# Tuning an antibody against a Listeria DsrE family protein

The starting design is an antibody Fv seated on a DsrE family protein from Listeria. Its heavy-chain loops cover an exposed strand and the neighboring loop, while its light-chain loops reach toward an adjoining helix.

Target: MNILLHINDAERFPMLRSNIKNLTKAEFDGTITVVANGGAVKKYYEEDERKFLEAFAERVEFIACCNSLAANHLYAEDLPPMIEIVPNGILEVVERQAEGYGYIKV

Starting design: VH: QVQLVESGGGVVQPGRSLRLSCAASGFTTRYYRMHWVRQAPGKGLEWVAVIRFNGGGKYYTDSVKGRFTISRDNSKNTLYLQMNTLRAEDTAVYYCARAPRGLGLFFTGPMDVWGKGTTVTVSS VL: DIQMTQSPSSLSASVGDRVTITCRASQSVDFFLNWYQQKPGKAPKLLIYAASRLQSGVPSRFSGSGSGTDFTLTISSLQPEDFATYYCQQVYSRKWTFGGGTKVEIK

Predicted complex (target, then binder):
């Protein structure tokens, strides 16, 4: 089973962290993919999120929307190395759902 | 010096398997998209497979889905393509290529470094 | 899937000519389009990324333009080393599709 966590709002990042921790505690053996759109992409650049991202870098696929990064004037060089980028986050969500990912709006 | 070197090509009968390797030097493959691209004799470039960061994003062209598997061993800095149930139409030169995320605001994923290729021939 | 159509499939030109190659996507790929050069027996080489950005070390006679569905690669004054096959590639959506190629030959 594959799970897609879709987050648009930076304010919801604590809930995202909780969801990921709870799935791991439950020993969920499927894939966990995060797609960040809108202002949520800014959280990838925050120092106090870095330890969480590093701790889950091998378990979770963290994705940023390129259009959202551009809209927030964020640079690829400053993005933590474990964060993947896609051209359009909404398109990525649609394609993952078509592949049978379970969609969860954070 | 940034370099990619493919190996593992050869002549095989239809239905058999081959495993291609792509050894990287001068950079670590961990945080690059790594691709396989093939070119049949006298034909154009065909994208085959990609592996994204952290192994989570693996994608294949339709004609190889279920038969080919892309993988990466970060400890050996090496990309692999396991090719099962080979068919005559899989005959090609196989290239590995790396793609960075981008620079500044340009996230196009261009294949900026290519290997020299390894030849796979599937014939009776 | 996004189909990439290159025109022409081949062309003949003389040294010094201005060469224009087009690439059309079946749906918008924004600026997520790259151009590659391939000489016989060699691996492809990146020329242009993000539709119009010149890769480091590529001569300034190469340029790219376009966005959305219609893209152009231009060689302002063809040189002997430019006789090769040129490919566009979309990287907007999955499958990262290449165009069919344009072979540039000596007239």
């Amino acid at each position: 089973m594959n799970i897609l966590l879709h987050i648009n709002d930076a304010e919801r990042f604590p809930m995202l962290r909780s969801n990921i921790k709870n799935l791991t505690k439950a020993e969920f053996d499927g894939t966990i993919t995060v797609v960040a759109n809108g202002g949520a992409v800014k959280k990838y650049y925050e120092e106090d999120e870095r330890k969480f991202l590093e701790a889950f870098a091998e378990r979770v696929e963290f994705i940023a929307c390129c259009n959202s990064l551009a809209a927030n004037h964020l640079y690829a060089e400053d993005l933590p190395p474990m964060i993947e980028i896609v051209p359009n986050g909404i398109l990525e969500v649609v394609e993952r759902q078509a592949e049978g990912y379970g969609y969860i709006k954070v | 010096q940034v370099q990619l070197v493919e190996s593992g090509g050869g002549v095989v009968q239809p239905g058999r398997s081959l495993r291609l390797s792509c050894a990287a030097s001068g950079f670590t493959t961990r945080y690059y998209r790594m691709h396989w691209v093939r070119q049949a004799p006298g034909k154009g470039l065909e994208w085959v497979a990609v592996i994204r960061f952290n192994g989570g994003g693996k994608y294949y062209t339709d004609s190889v889905k279920g038969r080919f598997t892309i993988s990466r061993d970060n400890s050996k800095n090496t990309l692999y393509l396991q090719m099962n149930t080979l068919r005559a139409e899989d005959t090609a030169v196989y290239y590995c290529a790396r793609a960075p995320r981008g620079l500044g605001l340009f996230f196009t994923g261009p294949m900026d470094v290519w290997g020299k290729g390894t030849t796979v021939t599937v014939s009776s | 899937d996004i189909q990439m159509t290159q025109s022409p499939s081949s062309l003949s030109a003389s040294v010094g000519d201005r060469v224009t190659i087009t690439c059309r996507a079946s749906q918008s790929v924004d600026f997520f389009l790259n151009w590659y050069q391939q000489k016989p027996g060699k691996a492809p080489k990146l020329l242009i990324y993000a539709a119009s950005r010149l890769q480091s070390g590529v001569p300034s006679r190469f340029s790219g333009s376009g966005s959305g569905t219609d893209f152009t690669l231009t060689i302002s004054s063809l040189q002997p080393e430019d006789f090769a096959t040129y490919y566009c590639q979309q990287v907007y959506s999955r499958k990262w599709t290449f165009g069919g190629g344009t072979k540039v030959e000596i007239k």

Residues are numbered sequentially along each chain, not by an antibody scheme. All structures and outcomes here are a model's predictions, plausible but untested by experiment. Each mutant is compared with the parent sequence, meaning the best design so far.

## Light-chain phenylalanine 32 to leucine and tyrosine 92 to phenylalanine

Phe32 rests on target Cys66 and Pro87, while Tyr92 touches target Pro87 and Leu91 and hydrogen-bonds to Asn88. What follows from changing both?

The pair is predicted to impair binding. The model finds no reliable placement for this mutant, so contacts cannot show which mutation is responsible.

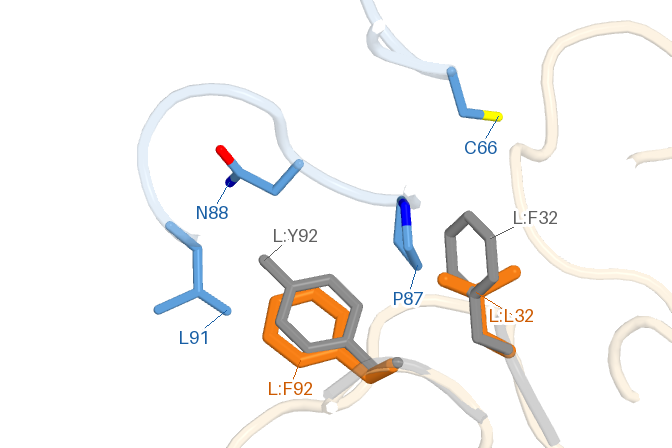
Light-chain phenylalanine 32 to leucine and tyrosine 92 to phenylalanine, overlaid on the parent pose, with old side chains gray, new ones orange, and target Cys66, Pro87, Asn88 and Leu91 blue. Throughout, dashed lines are the polar contacts of just the one model drawn; a bond that most other predictions lack is treated as absent in the text.

## Heavy-chain tyrosine 31 to phenylalanine and glycine 102 to proline

Tyr31 lies against target Pro81 and Met82, and Gly102 grazes target Ala76. How does this mutant fare?

Computed binding goes down sharply, and no trustworthy pose emerges. Proline may distort the loop, or the lost hydroxyl may matter.

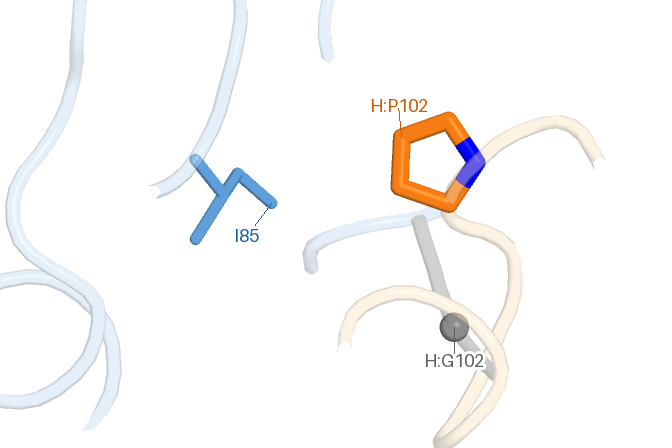
Heavy-chain glycine 102 to proline, with target Ile85.

## Heavy-chain leucine 103 to asparagine, light-chain aspartate 30 to threonine

Leu103 brushes target Glu77, as Asp30 does target Asn67. Does replacing them matter?

The mutant scores about level with the parent sequence. In a shifted pose, Asn103 skims target Leu79 and Pro81 and Thr30 makes no lasting contact, suggesting both positions are peripheral.

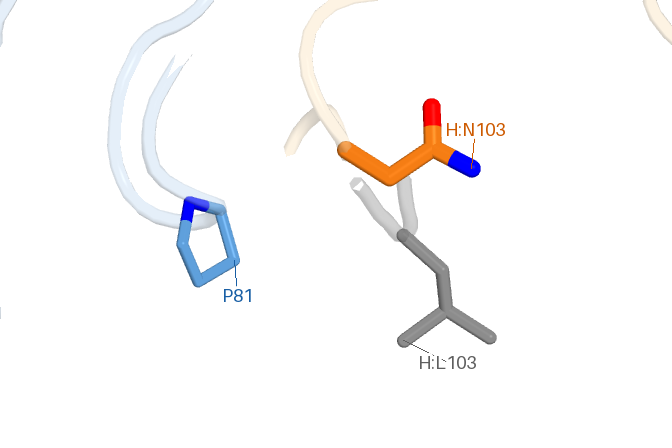
Heavy-chain leucine 103 to asparagine near target Pro81, with the parent overlaid on the new pose.

## Heavy-chain arginine 33 to lysine, light-chain aspartate 30 to leucine

Arg33 forms a salt bridge with target Glu84 and a hydrogen bond to the Ile85 backbone, while Asp30 grazes target Asn67. What happens without them?

Computed binding hardly changes. Lys33 scarcely reaches Glu84, but the antibody shifts, bringing heavy-chain Arg52 and Phe53 against target Glu61, which may compensate.

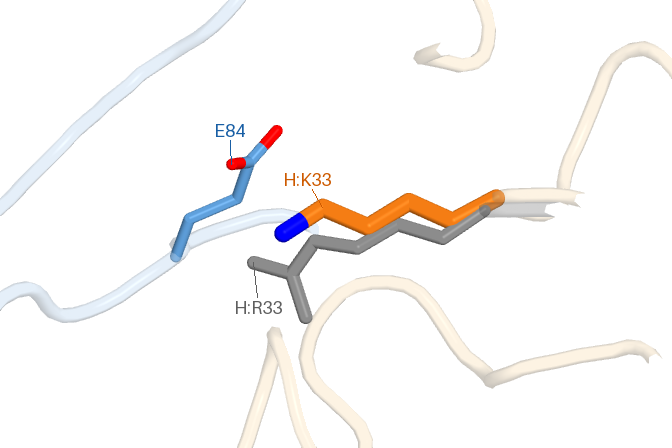
Heavy-chain arginine 33 to lysine near target Glu84, with the parent overlaid on the new pose.

## Heavy-chain glycine 56 to tyrosine and glycine 104 to leucine

Gly56 skims target Glu61, and the Gly104 backbone hydrogen-bonds to target Ala76 and Glu77. What do added side chains do?

Together they are computed to be neutral. Tyr56 meets target Thr31, Val60 and Glu61 and hydrogen-bonds to Arg59, while Leu104 loses the backbone bonds. Gain and loss may cancel.

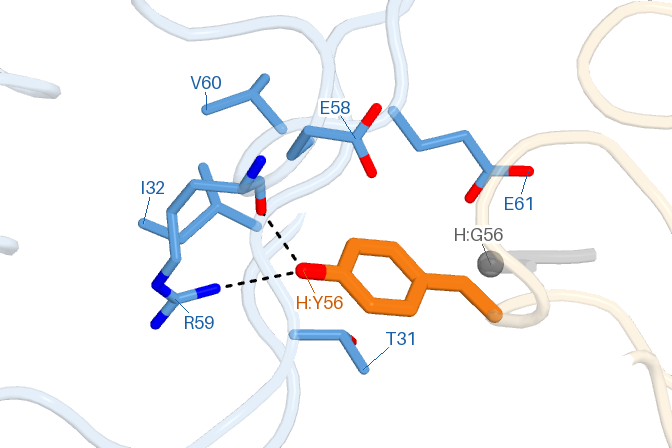
Heavy-chain glycine 56 to tyrosine, with target Thr31, Arg59, Val60 and Glu61.

## Heavy-chain glycine 109 to leucine

Gly109 has no consistent contact with the target. Does leucine make a difference?

This mutant is more likely to bind, by the model, and becomes the parent sequence. Leu109 settles against target Ile85, probably burying hydrophobic surface that glycine cannot reach.

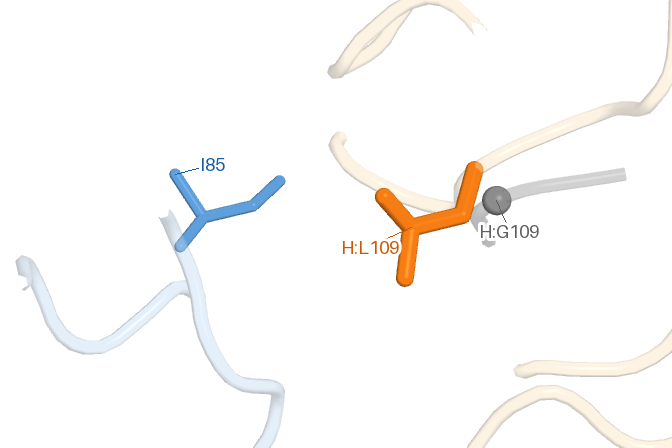
Heavy-chain glycine 109 to leucine, with target Ile85.

## Light-chain phenylalanine 32 to isoleucine

Phe32 spans target Cys66 and Pro87. How does isoleucine compare?

The mutation is computed to be unfavorable. Ile32 keeps only Pro87, and heavy-chain Leu109 loses target Ile85. A broad, flat ring apparently covers this patch better than a short, branched side chain.

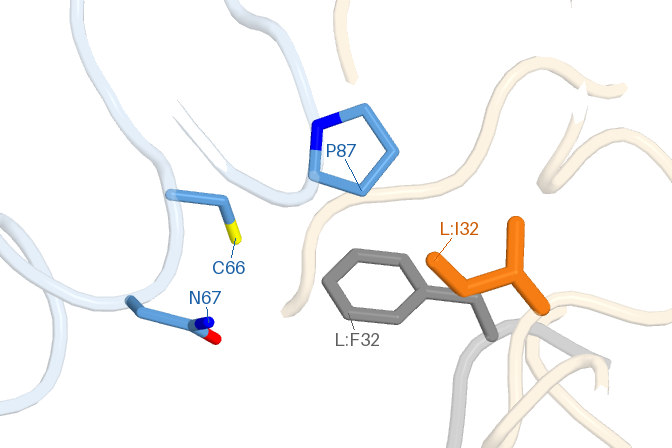
Light-chain phenylalanine 32 to isoleucine, with target Cys66, Asn67 and Pro87.

## Heavy-chain arginine 101 to lysine and glycine 102 to lysine

Arg101 hydrogen-bonds to the target backbone at Leu79, Pro80 and Ile83, and Gly102 brushes target Ala76. What do two lysines bring?

Predicted binding stays about the same. Lys101 bonds to the target backbone at Pro80, Pro81 and Ile83, and Lys102 at Ala76 and Glu77. Lysine seems able to replace arginine as a long, positive donor to carbonyl oxygens.

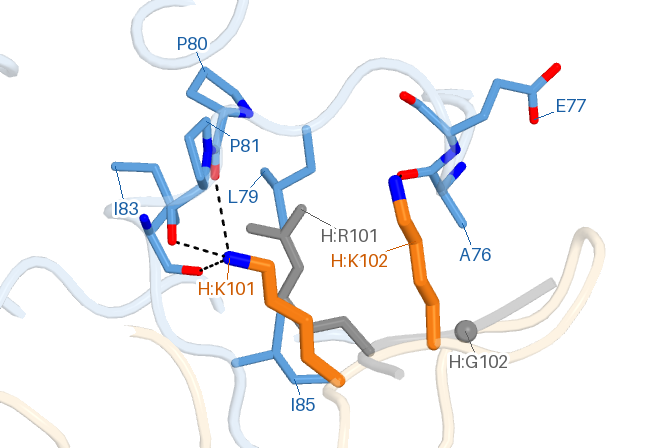
Heavy-chain arginine 101 and glycine 102 to lysine, with target Ala76, Glu77, Pro80 and Ile83.

## Heavy-chain phenylalanine 53 to isoleucine and leucine 105 to asparagine

Phe53 contacts target Ala57, Met82 and Glu84, and Leu105 leans on target His73 and Tyr75. Where does this mutant land?

It scores above the parent sequence, and both mutations are carried forward. Ile53 fits against target Met82, Ile83 and Glu84, while Asn105 keeps Tyr75 and gains a backbone-to-backbone hydrogen bond with target Ala76. Either the repacking or the bond could explain the gain.

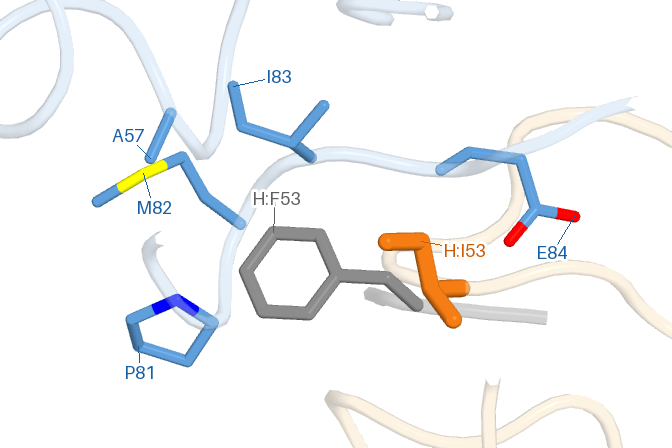
Heavy-chain phenylalanine 53 to isoleucine, with target Ala57, Met82, Ile83 and Glu84.

## Heavy-chain arginine 101 to tyrosine

Arg101 still donates hydrogen bonds to the backbone of target Leu79, Pro80 and Ile83. What does an aromatic side chain do here?

Tyrosine is predicted to impair binding severely. It hydrogen-bonds to target Glu84 and touches Ile85, but those backbone bonds vanish, as does the one between heavy-chain Asn105 and target Ala76. A hydroxyl on a rigid ring probably cannot serve a cluster of carbonyls as arginine or lysine can.

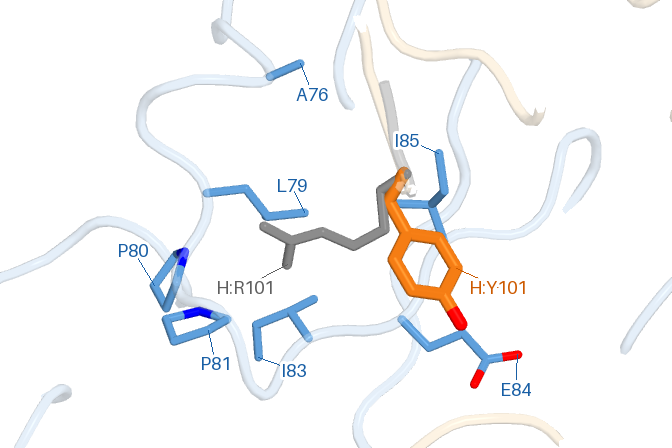
Heavy-chain arginine 101 to tyrosine, with target Leu79, Pro80, Ile83, Glu84 and Ile85.

## Heavy-chain arginine 30 to lysine and isoleucine 53 to leucine

Arg30 pairs with target Glu58, and Ile53 lies along target Met82, Ile83 and Glu84. Do these swaps register?

By the model, the mutant is about as likely to bind. Lys30 preserves the salt bridge, and Leu53 contacts only Glu84 but adds a hydrogen bond through its backbone. The chemistry is probably similar enough.

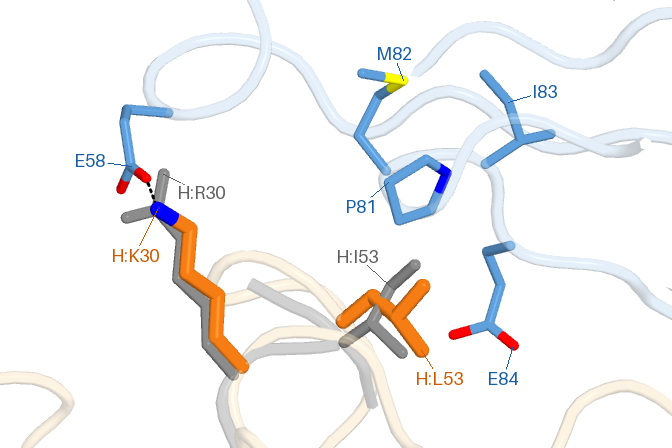
Heavy-chain arginine 30 to lysine and isoleucine 53 to leucine, with target Glu58, Met82 and Glu84.

## Heavy-chain arginine 30 to histidine and tyrosine 59 to tryptophan

Arg30 makes a salt bridge to target Glu58, while Tyr59 lightly touches target Arg96 and Glu99. What is the combined effect?

The mutant scores far below the parent sequence. His30 offers Glu58 only a hydrogen bond, and although Trp59 presses on Arg96 and Glu99, heavy-chain Arg101 loses target Leu79 and Ile85. Lost charge or added bulk could be responsible.

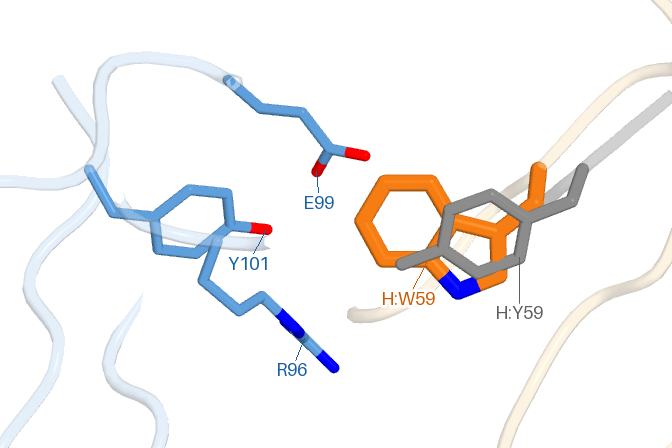
Heavy-chain tyrosine 59 to tryptophan, with target Arg96, Glu99 and Tyr101.

## Heavy-chain tyrosine 31 to leucine and glycine 104 to alanine

Tyr31 covers target Pro81 and Met82, and Gly104 now just grazes target Ala76 and Glu77. How does the model respond?

The pair is computed to be strongly unfavorable. The pose shifts, Leu31 moves to target Glu58, Ala104 meets Glu77, and heavy-chain Arg33 loses its bond to target Ile85. Since an earlier mutant tolerates leucine at 104, losing Tyr31 is the likelier cause.

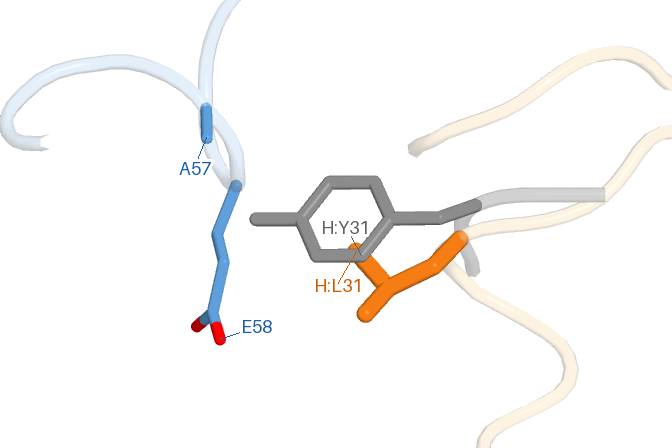
Heavy-chain tyrosine 31 to leucine near target Ala57 and Glu58, with the parent overlaid on the new pose.

## Heavy-chain arginine 52 to lysine and glycine 104 to tyrosine

Arg52 bridges target Glu84 and Glu92 near the like-charged Arg96, while Gly104 skims target Ala76 and Glu77. What comes of these mutations?

Computed binding goes down steeply. Lys52 keeps both salt bridges and adds one with target Glu61, and Tyr104 hardly meets Glu77, so local contacts explain little. Heavy-chain Arg101 loses target Leu79 and Ile85, suggesting an indirect cost.

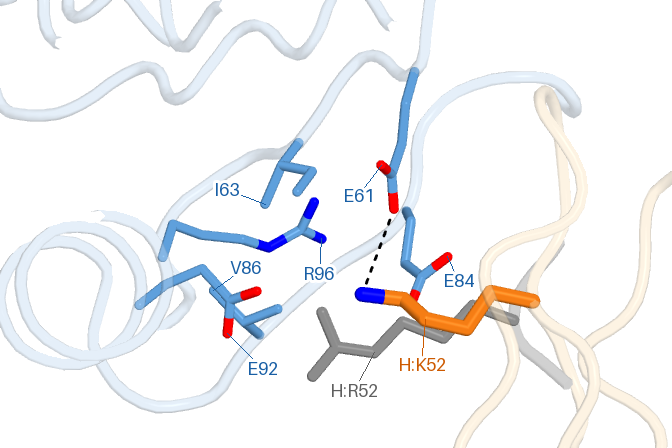
Heavy-chain arginine 52 to lysine, with target Glu61, Glu84, Glu92 and Arg96.

## Heavy-chain arginine 30 to lysine, light-chain tyrosine 92 to phenylalanine

Arg30 pairs with target Glu58, while Tyr92 rests on target Pro87 and hydrogen-bonds to Asn88. How does this combination compare?

It is predicted to leave binding essentially unchanged. Lys30 retains the salt bridge, and Phe92 sits on target Pro87 and Leu91 without the hydrogen bond, so the hydroxyl appears dispensable.

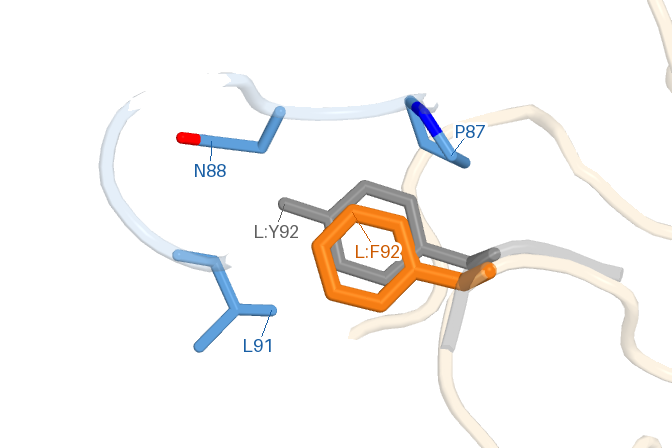
Light-chain tyrosine 92 to phenylalanine, with target Pro87, Asn88 and Leu91.

## Heavy-chain phenylalanine 107 to histidine, light-chain arginine 94 to histidine

Phe107 nestles among target Leu69, Leu74, Tyr75, Ala76, Leu79 and Ile85, and Arg94 forms salt bridges with target Glu92, Glu95 and Glu99. What do histidines do?

The mutant is less likely to bind, by the model. His107 touches only target Cys66 and Ile85, and His94 hydrogen-bonds to Glu95 and Glu99. A polar ring probably suits the hydrophobic patch poorly, though neither mutation is tested alone.

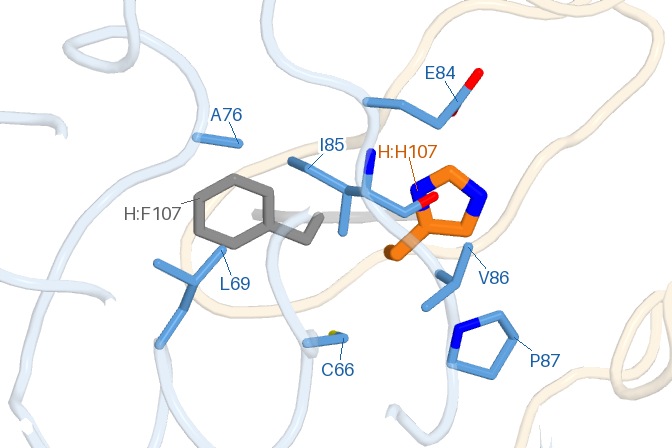
Heavy-chain phenylalanine 107 to histidine, with target Cys66, Leu69, Ala76 and Ile85.

## Heavy-chain tyrosine 59 to leucine and asparagine 105 to lysine

Tyr59 brushes target Arg96 and Glu99, while Asn105 touches target Tyr75 and shares a backbone hydrogen bond with Ala76. What results?

The mutations are predicted to impair binding greatly. Leu59 falls out of contact, Lys105 keeps only Tyr75, and heavy-chain Phe107 loses target Leu79. Heavy-chain Gly104 takes over the Ala76 bond, so the size of the drop is hard to explain.

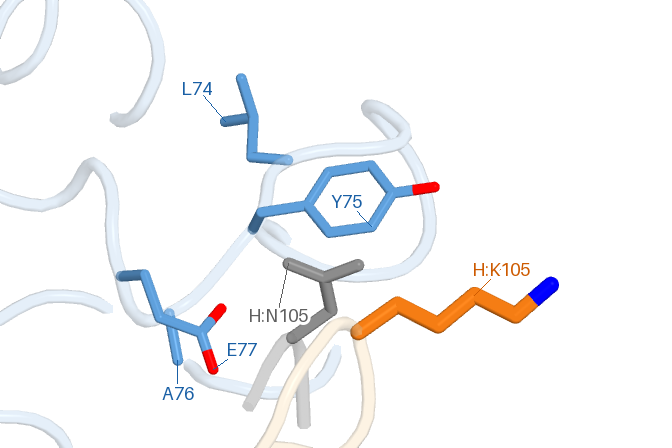
Heavy-chain asparagine 105 to lysine, with target Tyr75, Ala76 and Glu77.

## Heavy-chain glycine 57 to threonine, light-chain arginine 94 to serine

Gly57 grazes target Glu61, while Arg94 pairs with target Glu92, Glu95 and Glu99, close to Arg96. How does this exchange turn out?

Computed binding goes up, and both mutations are kept. Thr57 hydrogen-bonds to target Glu61 and Arg96, heavy-chain Tyr59 bonds to Glu99, and Ser94 only skims Glu95. Exposed salt bridges often contribute little, so the new bonds and reduced repulsion from Arg96 may outweigh their loss.

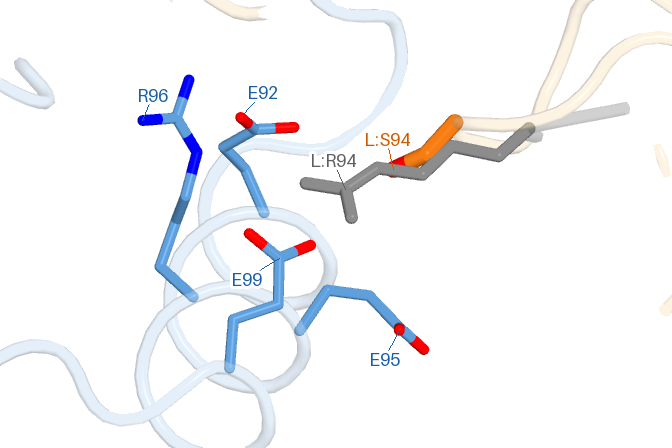
Light-chain arginine 94 to serine, with target Glu92, Glu95, Arg96 and Glu99.

## The resulting design and what the target wants

The best design carries heavy-chain Ile53, Thr57, Asn105 and Leu109 with light-chain Ser94. By the model, it is far more likely to bind than the starting design.

Final design: VH: QVQLVESGGGVVQPGRSLRLSCAASGFTTRYYRMHWVRQAPGKGLEWVAVIRINGGTKYYTDSVKGRFTISRDNSKNTLYLQMNTLRAEDTAVYYCARAPRGLGNFFTLPMDVWGKGTTVTVSS VL: DIQMTQSPSSLSASVGDRVTITCRASQSVDFFLNWYQQKPGKAPKLLIYAASRLQSGVPSRFSGSGSGTDFTLTISSLQPEDFATYYCQQVYSSKWTFGGGTKVEIK

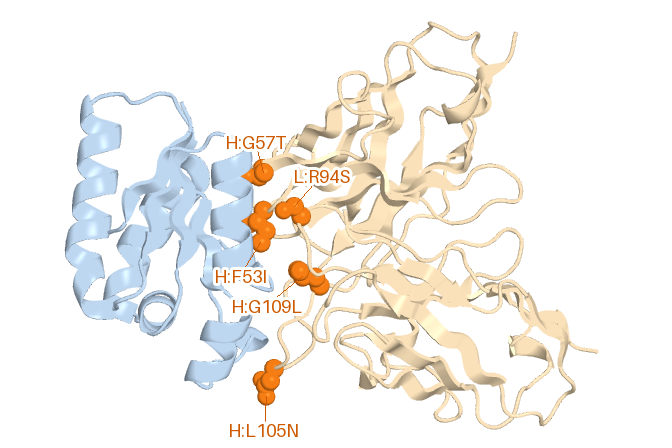
The final complex, with the target pale blue, the antibody pale orange and mutated side chains as orange spheres.

The predictions favor a long, positive hydrogen-bond donor at heavy-chain 101, facing the target backbone from Leu79 to Ile83. Around target Ile85 and Pro87 they favor hydrophobic cover from heavy-chain Leu109 and light-chain Phe32. Single mutations support these three choices.

With less certainty, paired mutations argue for keeping heavy-chain Tyr31, Arg52, Tyr59 and Phe107, and a positive charge at heavy-chain 30 opposite target Glu58. The model also favors heavy-chain Ile53 together with Asn105, and heavy-chain Thr57 together with light-chain Ser94. Light-chain 92 accepts tyrosine or phenylalanine.

The predictions advise against tyrosine at heavy-chain 101, aliphatic replacements at light-chain 32, and possibly proline at heavy-chain 102. They also caution against adding contacts or salt bridges at the edge of the interface if heavy-chain Arg101 loses its seat on target Leu79 and Ile85.